# Reshaping a minibinder for a MarR family regulator

The target is a MarR family winged helix-turn-helix transcriptional regulator from Methylobacterium. The site spans several helices and neighbouring strands and loops, mixing small nonpolar side chains with basic and polar ones.

Target sequence: MPEDDTPLVNPMEARLGYQLRRASAALMAGLAEALVPLDLRITEATVLMVLAENRNATQSALGRLLGIKRANMAPLVARLAARGLIDRAPVDRRSHGLHLTREGERLAAAAFRATAEYDGRFFGGDPDPEELRARLQVLWGAGAPEDGDE

The starting binder, 92 residues long: EPKLDLPRRALRDGRARLRDLLRKARTPAQRAFAQDAIDFVQSLLDDGATEDEVEAWFDRAQEKYAGVDGAFAAKVYEALIDIFPGNDNFNQ

The predicted pose of the binder on its target:
């Protein structure tokens, strides 16, 4: 055989868990690439998009929502503030809420659009993406399994 | 609650970076923040800390020093984070 380099066989390819891991890695790489023109890491974009929907959230509350420890949230928030994307405002006597600046609002909207467009292309061949979403939510435990968008 | 096992050389390196930031500080708030961070690292060298104690320090710092400009604050927090190797899973 002139091309008798026997192809390697990965027996894990028969496992749905392996396929899921490979698909997740590909999705995350594409999301990161979609954010390069905005000079945003995925976590930074997520914080901006969350603040677009949750005005005056505290840094501690954001960390809890996103599963990010305070030590990691602190430099992330400081970098976004240094870029002029977020500001602090008092929410009570001892704490500050975070809010988007005007530039932060523009970048959050751009990030939302870029990630939504990539997500749509990545799953665009699926004939029933709502059914897929529901099955994936069962696997990671997003509460009780439900039809629809929950 | 167990104390974190932090390499002493990482603590000393972080402290040195924070001392450099203190020397470069231009405002009383910047100096106060850098000094507080140095004192925190010194307490880690002297006594150690649990994860909850570290988290509490960051909670207090982010409120107490909310007025420090983001660029200086980021450098202080980054010097502290580099003490904790393996804590950067969210840098994607």
């Amino acid at each position: 055989m002139p091309e008798d380099d026997t192809p390697l066989v990965n027996p894990m390819e028969a496992r749905l868990g392996y396929q899921l891991r490979r698909a997740s890695a590909a999705l995350m790489a594409g999301l990161a690439e979609a954010l390069v023109p905005l000079d945003l890491r995925i976590t930074e974009a997520t914080v901006l998009m969350v603040l677009a929907e949750n005005r005056n959230a505290t840094q501690s509350a954001l960390g809890r929502l996103l599963g990010i420890k305070r030590a990691n949230m602190a430099p992330l928030v400081a970098r976004l503030a240094a870029r002029g994307l977020i500001d602090r405002a008092p929410v009570d006597r001892r704490s500050h809420g975070l809010h988007l600046t005007r530039e932060g609002e523009r970048l959050a909207a751009a990030a939302f659009r870029a990630t939504a467009e990539y997500d749509g292309r990545f799953f665009g061949g699926d004939p029933d993406p709502e059914e897929l979403r529901a099955r994936l939510q069962v696997l990671w435990g997003a509460g009780a399994p439900e039809d629809g968008d929950e | 609650e167990p104390k974190l096992d932090l390499p002493r050389r990482a603590l000393r390196d972080g402290r040195a970076r924070l001392r450099d930031l203190l020397r470069k500080a231009r405002t009383p708030a910047q100096r106060a923040f850098a000094q507080d961070a140095i004192d925190f690292v010194q307490s880690l060298l002297d006594d150690g800390a649990t994860e909850d104690e570290v988290e509490a320090w960051f909670d207090r710092a982010q409120e107490k020093y909310a007025g420090v400009d983001g660029a200086f604050a980021a450098k202080v927090y980054e010097a502290l984070i580099d003490i904790f190797p393996g804590n950067d899973n969210f840098n994607q």

All structures here are computed, and every effect on binding is predicted from them rather than measured.

## The binder's helix 4 and the loop before it

Problem: Does Ala66Leu + Ala71Phe weaken the interaction with the target?

Solution: Yes, the predicted interaction weakens. Binder loop residue 66 trades the target's His96 for Arg88, while the new Phe71 in helix 4 rests on target Ala82. Binder Gln62 shifts from target Gln59 to Ala74, Asp59 loses its hydrogen bond to target Ser60, and Phe58 leaves target Arg70. The added bulk may unsettle helix 3, which carries all three.

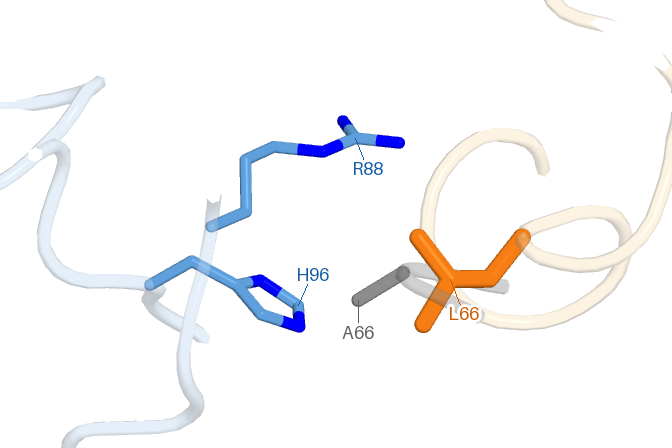
Ala66Leu is shown near target Arg88 and His96, with the old side chain gray, the new one orange and target residues blue. Only one of the repeated predictions is pictured each time, with dashes for its possible hydrogen bonds; the discussion ignores those that don't recur across predictions.

Problem: Does Ala66Ile + Tyr77Phe bring about stronger binding than the starting design shows?

Solution: No, modelled binding weakens. Ile66 touches both Arg88 and His96 of the target. Lacking the hydroxyl, Phe77 in helix 4 keeps target Ala74 and Pro75 but loses Ala78, and binder Phe58 again leaves target Arg70. This mutant cannot separate the two changes.

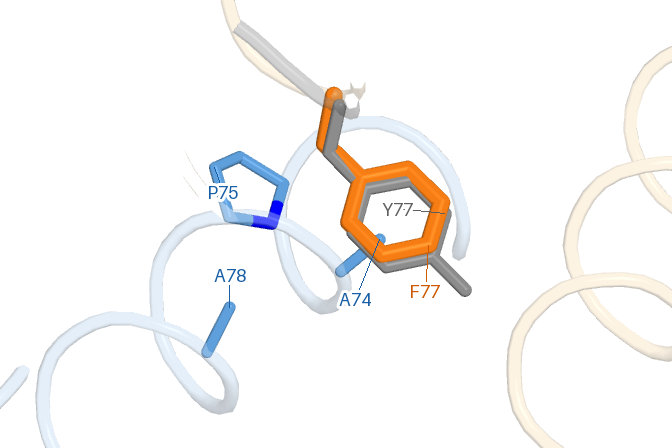
Tyr77Phe is shown with target Ala74, Pro75 and Ala78.

Problem: Could you tell me whether Gly70Tyr + Ala74Ser improves affinity?

Solution: No, predicted affinity drops sharply, and the model cannot place the binder reliably. In helix 4, Gly70 originally grazes target Ala78, Ala81 and Ala82, while binder Ala74 sits against target Ala78 and Arg79. A large ring may not fit there, and serine may suit the nonpolar patch poorly.

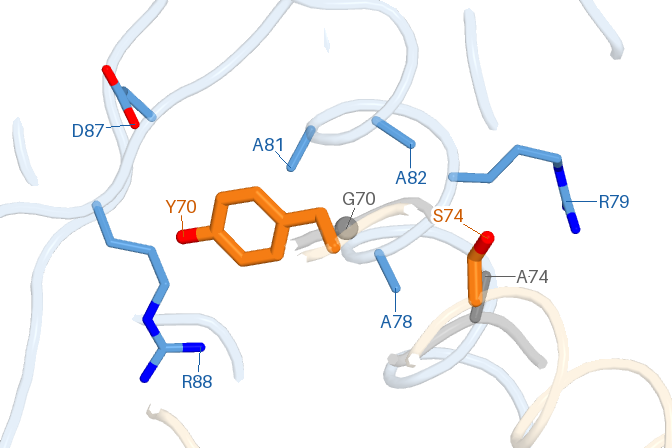
Gly70Tyr + Ala74Ser is shown around target Ala78, Arg79, Ala81 and Ala82.

Problem: Does Ala66Pro + Tyr77Arg leave binding intact?

Solution: No, computed binding is badly impaired, and the binder docks differently. Pro66 has no stable partner in place of target His96. Arg77 only brushes target Ala82, abandoning Ala74, Pro75 and Ala78. A positive charge is plausibly unwelcome on this nonpolar patch near target Arg79, though proline may also distort the loop.

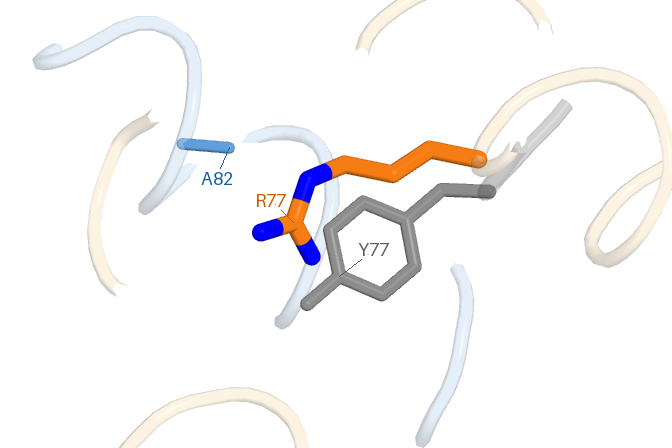
Tyr77Arg is shown with target Ala82, the old binder overlaid on the new pose.

## The periphery and the aromatic contacts

Problem: If we swap in Ala56Asp + Gln92Asn, does the binder hold on any differently?

Solution: Yes, it is predicted to hold on better. Neither position 56 in helix 3 nor the C-terminal position 92 touches the target consistently, before or after, and binder Phe58 even loses target Ala74. The contacts do not explain the gain. Both changes are carried forward, making this the best design so far.

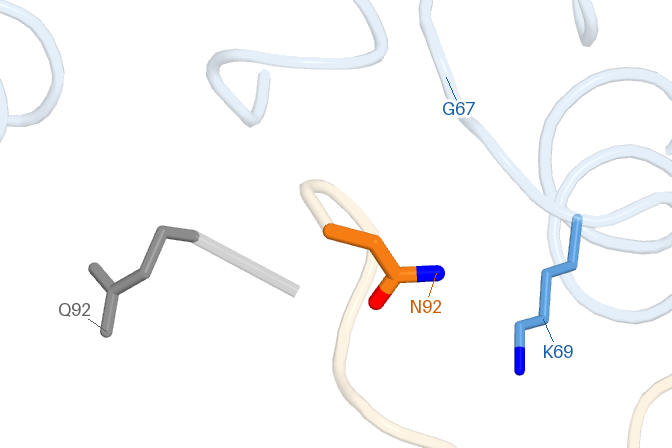
Gln92Asn is shown near target Gly67 and Lys69, the old binder overlaid on the new pose.

Problem: Is Phe58Val + Tyr77Thr likely to make the binder stickier?

Solution: No, predicted binding is about unchanged, although the pose differs. Binder residue 58 moves from target Arg70 and Ala71 to Ala74 and Pro75, where Tyr77 used to lie, and Thr77 moves along to Ala78 and Arg79. Smaller side chains apparently allow an alternative fit. The mutant is not kept.

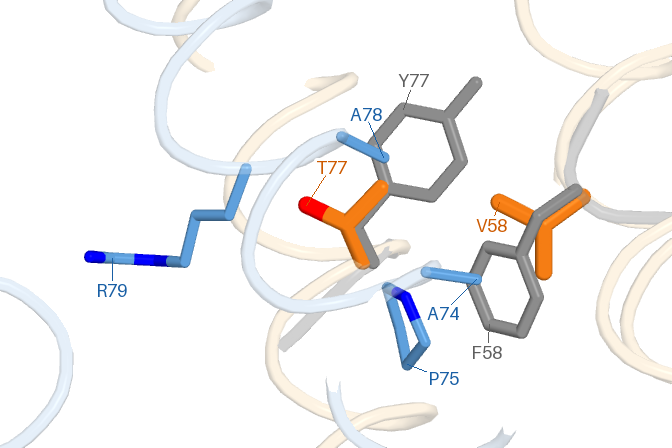
Phe58Val + Tyr77Thr is shown with target Ala74, Pro75, Ala78 and Arg79, the old binder overlaid on the new pose.

Problem: Does Ala66Trp + Tyr77Val weaken the interaction?

Solution: No, the modelled interaction is essentially unaffected, again in a different pose. Trp66 lies on target Ala78, Ala81 and Ala82 instead of His96, and Val77 covers Pro75, Ala78 and Arg79 instead of Ala74 and Pro75. New nonpolar packing may offset what is lost. The best design so far stands.

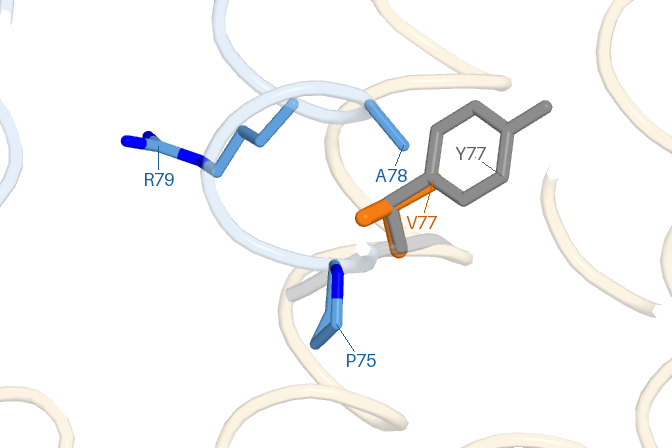
Tyr77Val is shown with target Pro75, Ala78 and Arg79, the old binder overlaid on the new pose.

## Acidic contacts and their neighbours

Problem: Does Glu63Asn + Glu78Asp bind more strongly than the best design so far?

Solution: No, predicted binding weakens. In helix 3, Glu63 lies against target Ser95 and hydrogen bonds to both the backbone and side chain of His96. Asn63 keeps the backbone bond and Ser95 and adds Arg94, but loses the side-chain bond. Asp78 in helix 4 preserves the salt bridge to target Arg79, so the shorter, neutral residue 63 is the likelier cause.

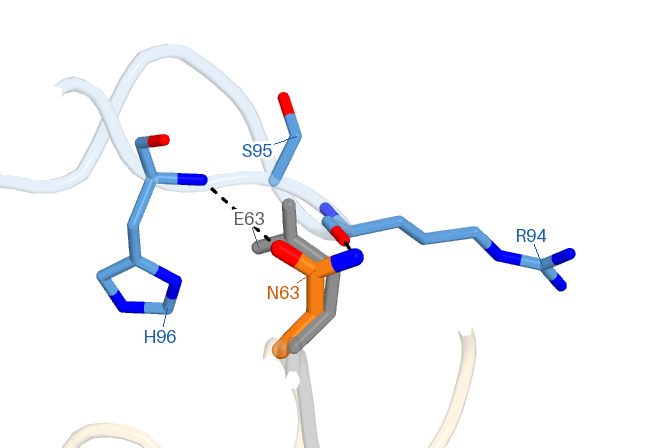
Glu63Asn is shown with target Arg94, Ser95 and His96.

Problem: Could you tell me whether Glu51Gln + Phe90Tyr improves affinity?

Solution: No, computed affinity falls steeply, and no trustworthy pose emerges. Glutamine removes the charge that pairs Glu51 in helix 3 with target Lys69. Tyrosine adds a hydroxyl where the binder's loop residue Phe90 fits against target Thr43 and Asn72. Either change could be responsible.

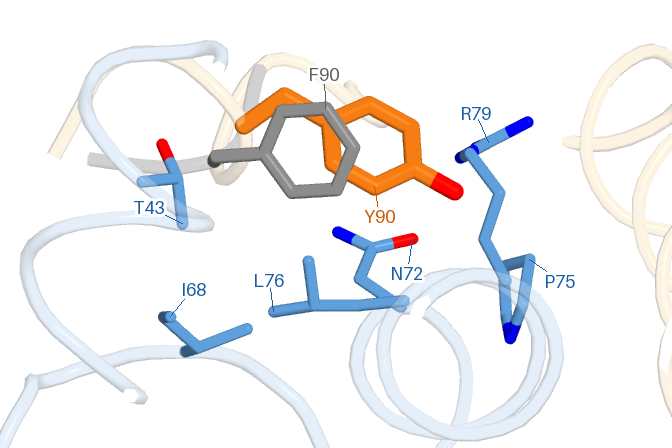
Phe90Tyr is shown among target Thr43, Ile68, Asn72 and Pro75.

Problem: Does Glu55Asn + Ile81Ala leave binding intact?

Solution: Yes, and it improves predicted binding. In helix 3, Asn55 still touches target Arg70 but gives up Lys69 and the hydrogen bonds to the backbone of Arg70 and Ala71. In helix 4, Ala81 only skims target Ala71, where isoleucine used to rest. Binder Phe84 now reaches that alanine, Phe58 regains target Ala74, and Gln62 hydrogen bonds to target Gln59 instead of Arg88. Trimming two side chains may let their neighbours settle. Both changes join the best design so far.

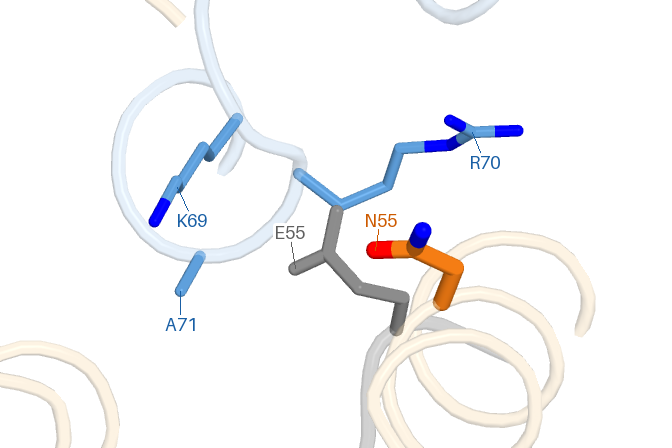
Glu55Asn is shown with target Lys69, Arg70 and Ala71.

## Helix 3 and the binder's loops

Problem: If we swap in Asp59Leu + Gln62Asp, does the binder hold on any differently?

Solution: Yes, it loses much of its predicted hold. Leu59 still touches target Arg70 but cannot form aspartate's salt bridge to it or hydrogen bond to Ser60. Asp62 exchanges hydrogen bonds with target Gln59 and Ser60 for a salt bridge to Arg88, and binder Glu63 loses target Ser95 and His96. One new ion pair seems poor compensation for this polar network.

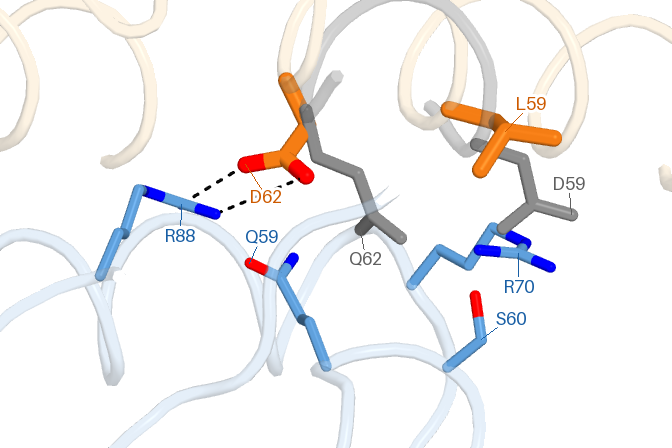
Asp59Leu + Gln62Asp is shown with target Gln59, Ser60, Arg70 and Arg88.

Problem: Is Tyr77Phe + Phe84Val likely to make the binder stickier?

Solution: No, it is expected to bind about as well, and is not kept. Phe77 covers target Ala74 and Pro75 just as tyrosine does. The smaller Val84, in a loop, nearly loses target Ala71, and binder Asp59 drops its bond to target Ser60. The hydroxyl at 77 looks dispensable, hinting that Ala66Ile explains the earlier loss with Tyr77Phe, although the backgrounds differ.

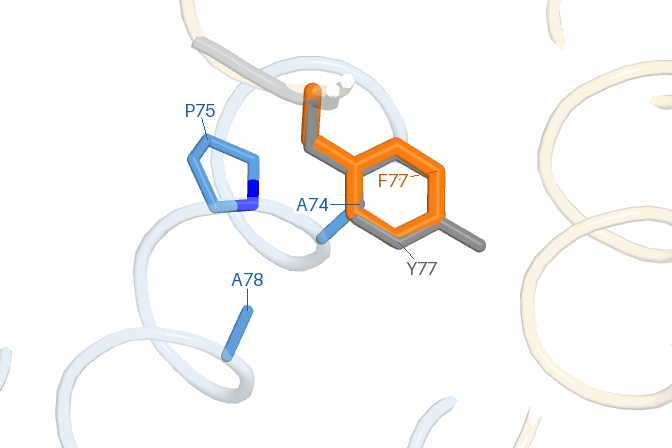
Tyr77Phe is shown beside target Ala74, Pro75 and Ala78.

Problem: Does Glu63Ile + Ala73Asp weaken the interaction?

Solution: Yes, the modelled interaction weakens. Ile63 lies against target Pro90 and His96 but cannot make glutamate's hydrogen bonds. Asp73 in helix 4 loses a faint contact with target Ala78. Binder Phe58, Asp59 and Gln62 also lose contacts with target Arg70, Ser60 and Gln59, respectively. New packing by binder Gln62 and Ala81 apparently does not compensate.

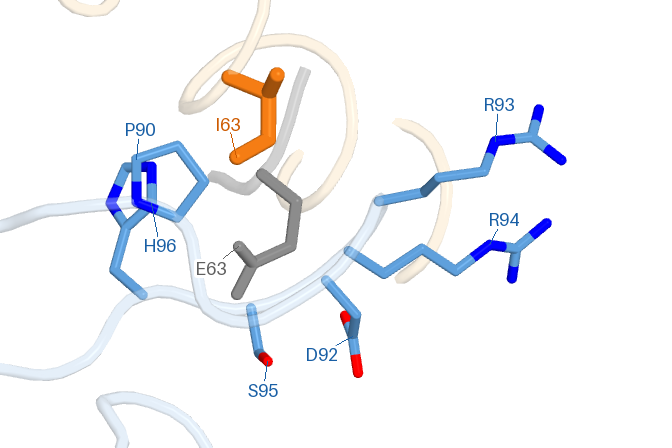
Glu63Ile is shown with target Pro90, Ser95 and His96.

Problem: Does Asp59Pro + Glu63Asp bind more strongly than the best design so far?

Solution: No, predicted binding is far weaker, with no dependable placement of the binder. Proline removes the carboxylate that engages target Ser60 and Arg70, and may kink helix 3. Aspartate keeps the charge at 63 but may fall short of target His96.

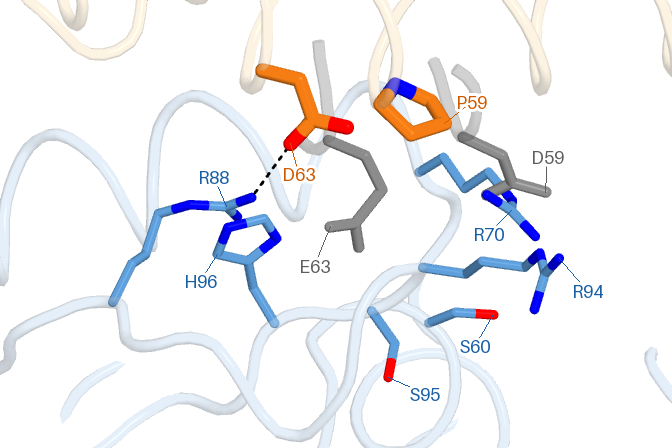
Asp59Pro + Glu63Asp is shown with target Ser60, Arg70, Ser95 and His96.

Problem: Could you tell me whether Ala66Pro + Asp88Thr improves affinity?

Solution: No, predicted affinity drops. Binder loop residue 88, formerly just grazing target Asn72, now touches Gly67 and Ile68 and hydrogen bonds to the Gly67 backbone. Pro66 again loses target His96. Both mutants with this proline do poorly, suggesting a cost, though neither isolates it.

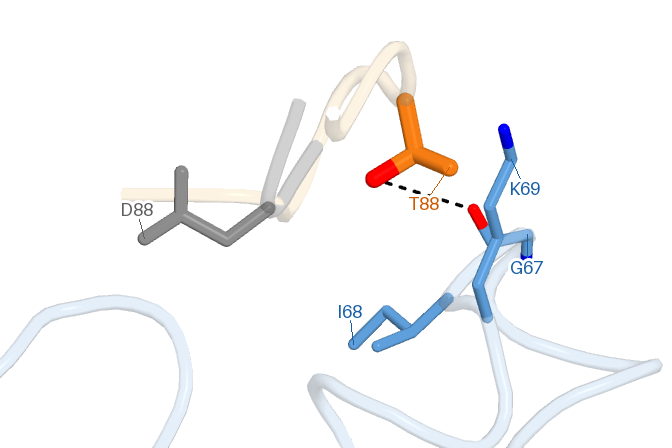
Asp88Thr is shown with target Gly67, Ile68 and Lys69, the old binder overlaid on the new pose.

## The whole interface

The best design overall carries Glu55Asn + Ala56Asp + Ile81Ala + Gln92Asn. It is predicted to bind far better than the starting design, with a confidently modelled interface.

Its sequence: EPKLDLPRRALRDGRARLRDLLRKARTPAQRAFAQDAIDFVQSLLDDGATEDEVNDWFDRAQEKYAGVDGAFAAKVYEALADIFPGNDNFNN

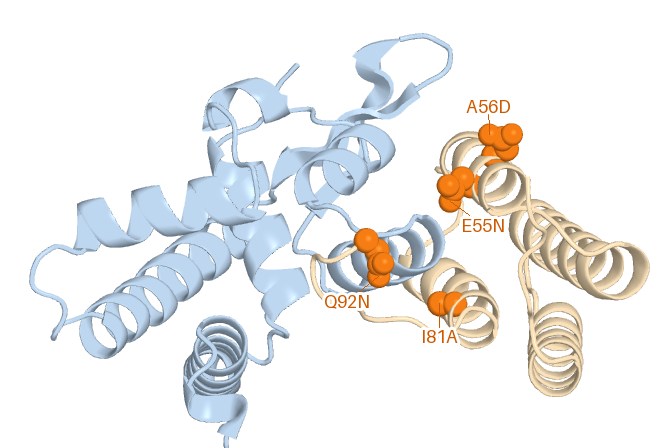
The final complex shows the target in pale blue and the binder in pale orange, with changed side chains as orange spheres.

The predictions favor a polar face on the binder's helix 3: Asp59 for target Ser60 and Arg70, Gln62 for target Gln59 and Ser60, and the long, acidic Glu63 for target His96. Binder Glu78 pairs with target Arg79, and binder Asn87 makes a backbone hydrogen bond to target Asn72.

They also favor uncharged, largely nonpolar cover for the target's Ala71, Ala74 and Pro75, supplied by binder Phe58, Tyr77 and Phe84, with some latitude in size. Binder Phe90 covers target Thr43, Thr46 and Ile68. Small residues appear to suit binder positions 66, 70, 74 and 81, and asparagine suits 55, although tryptophan at 66 is tolerated in another pose.

Because every change comes paired, the cautions are inferences. The predictions argue against replacing binder Asp59 or Glu63, putting proline at 66 or arginine at 77, crowding position 70, and combining Glu51Gln with Phe90Tyr.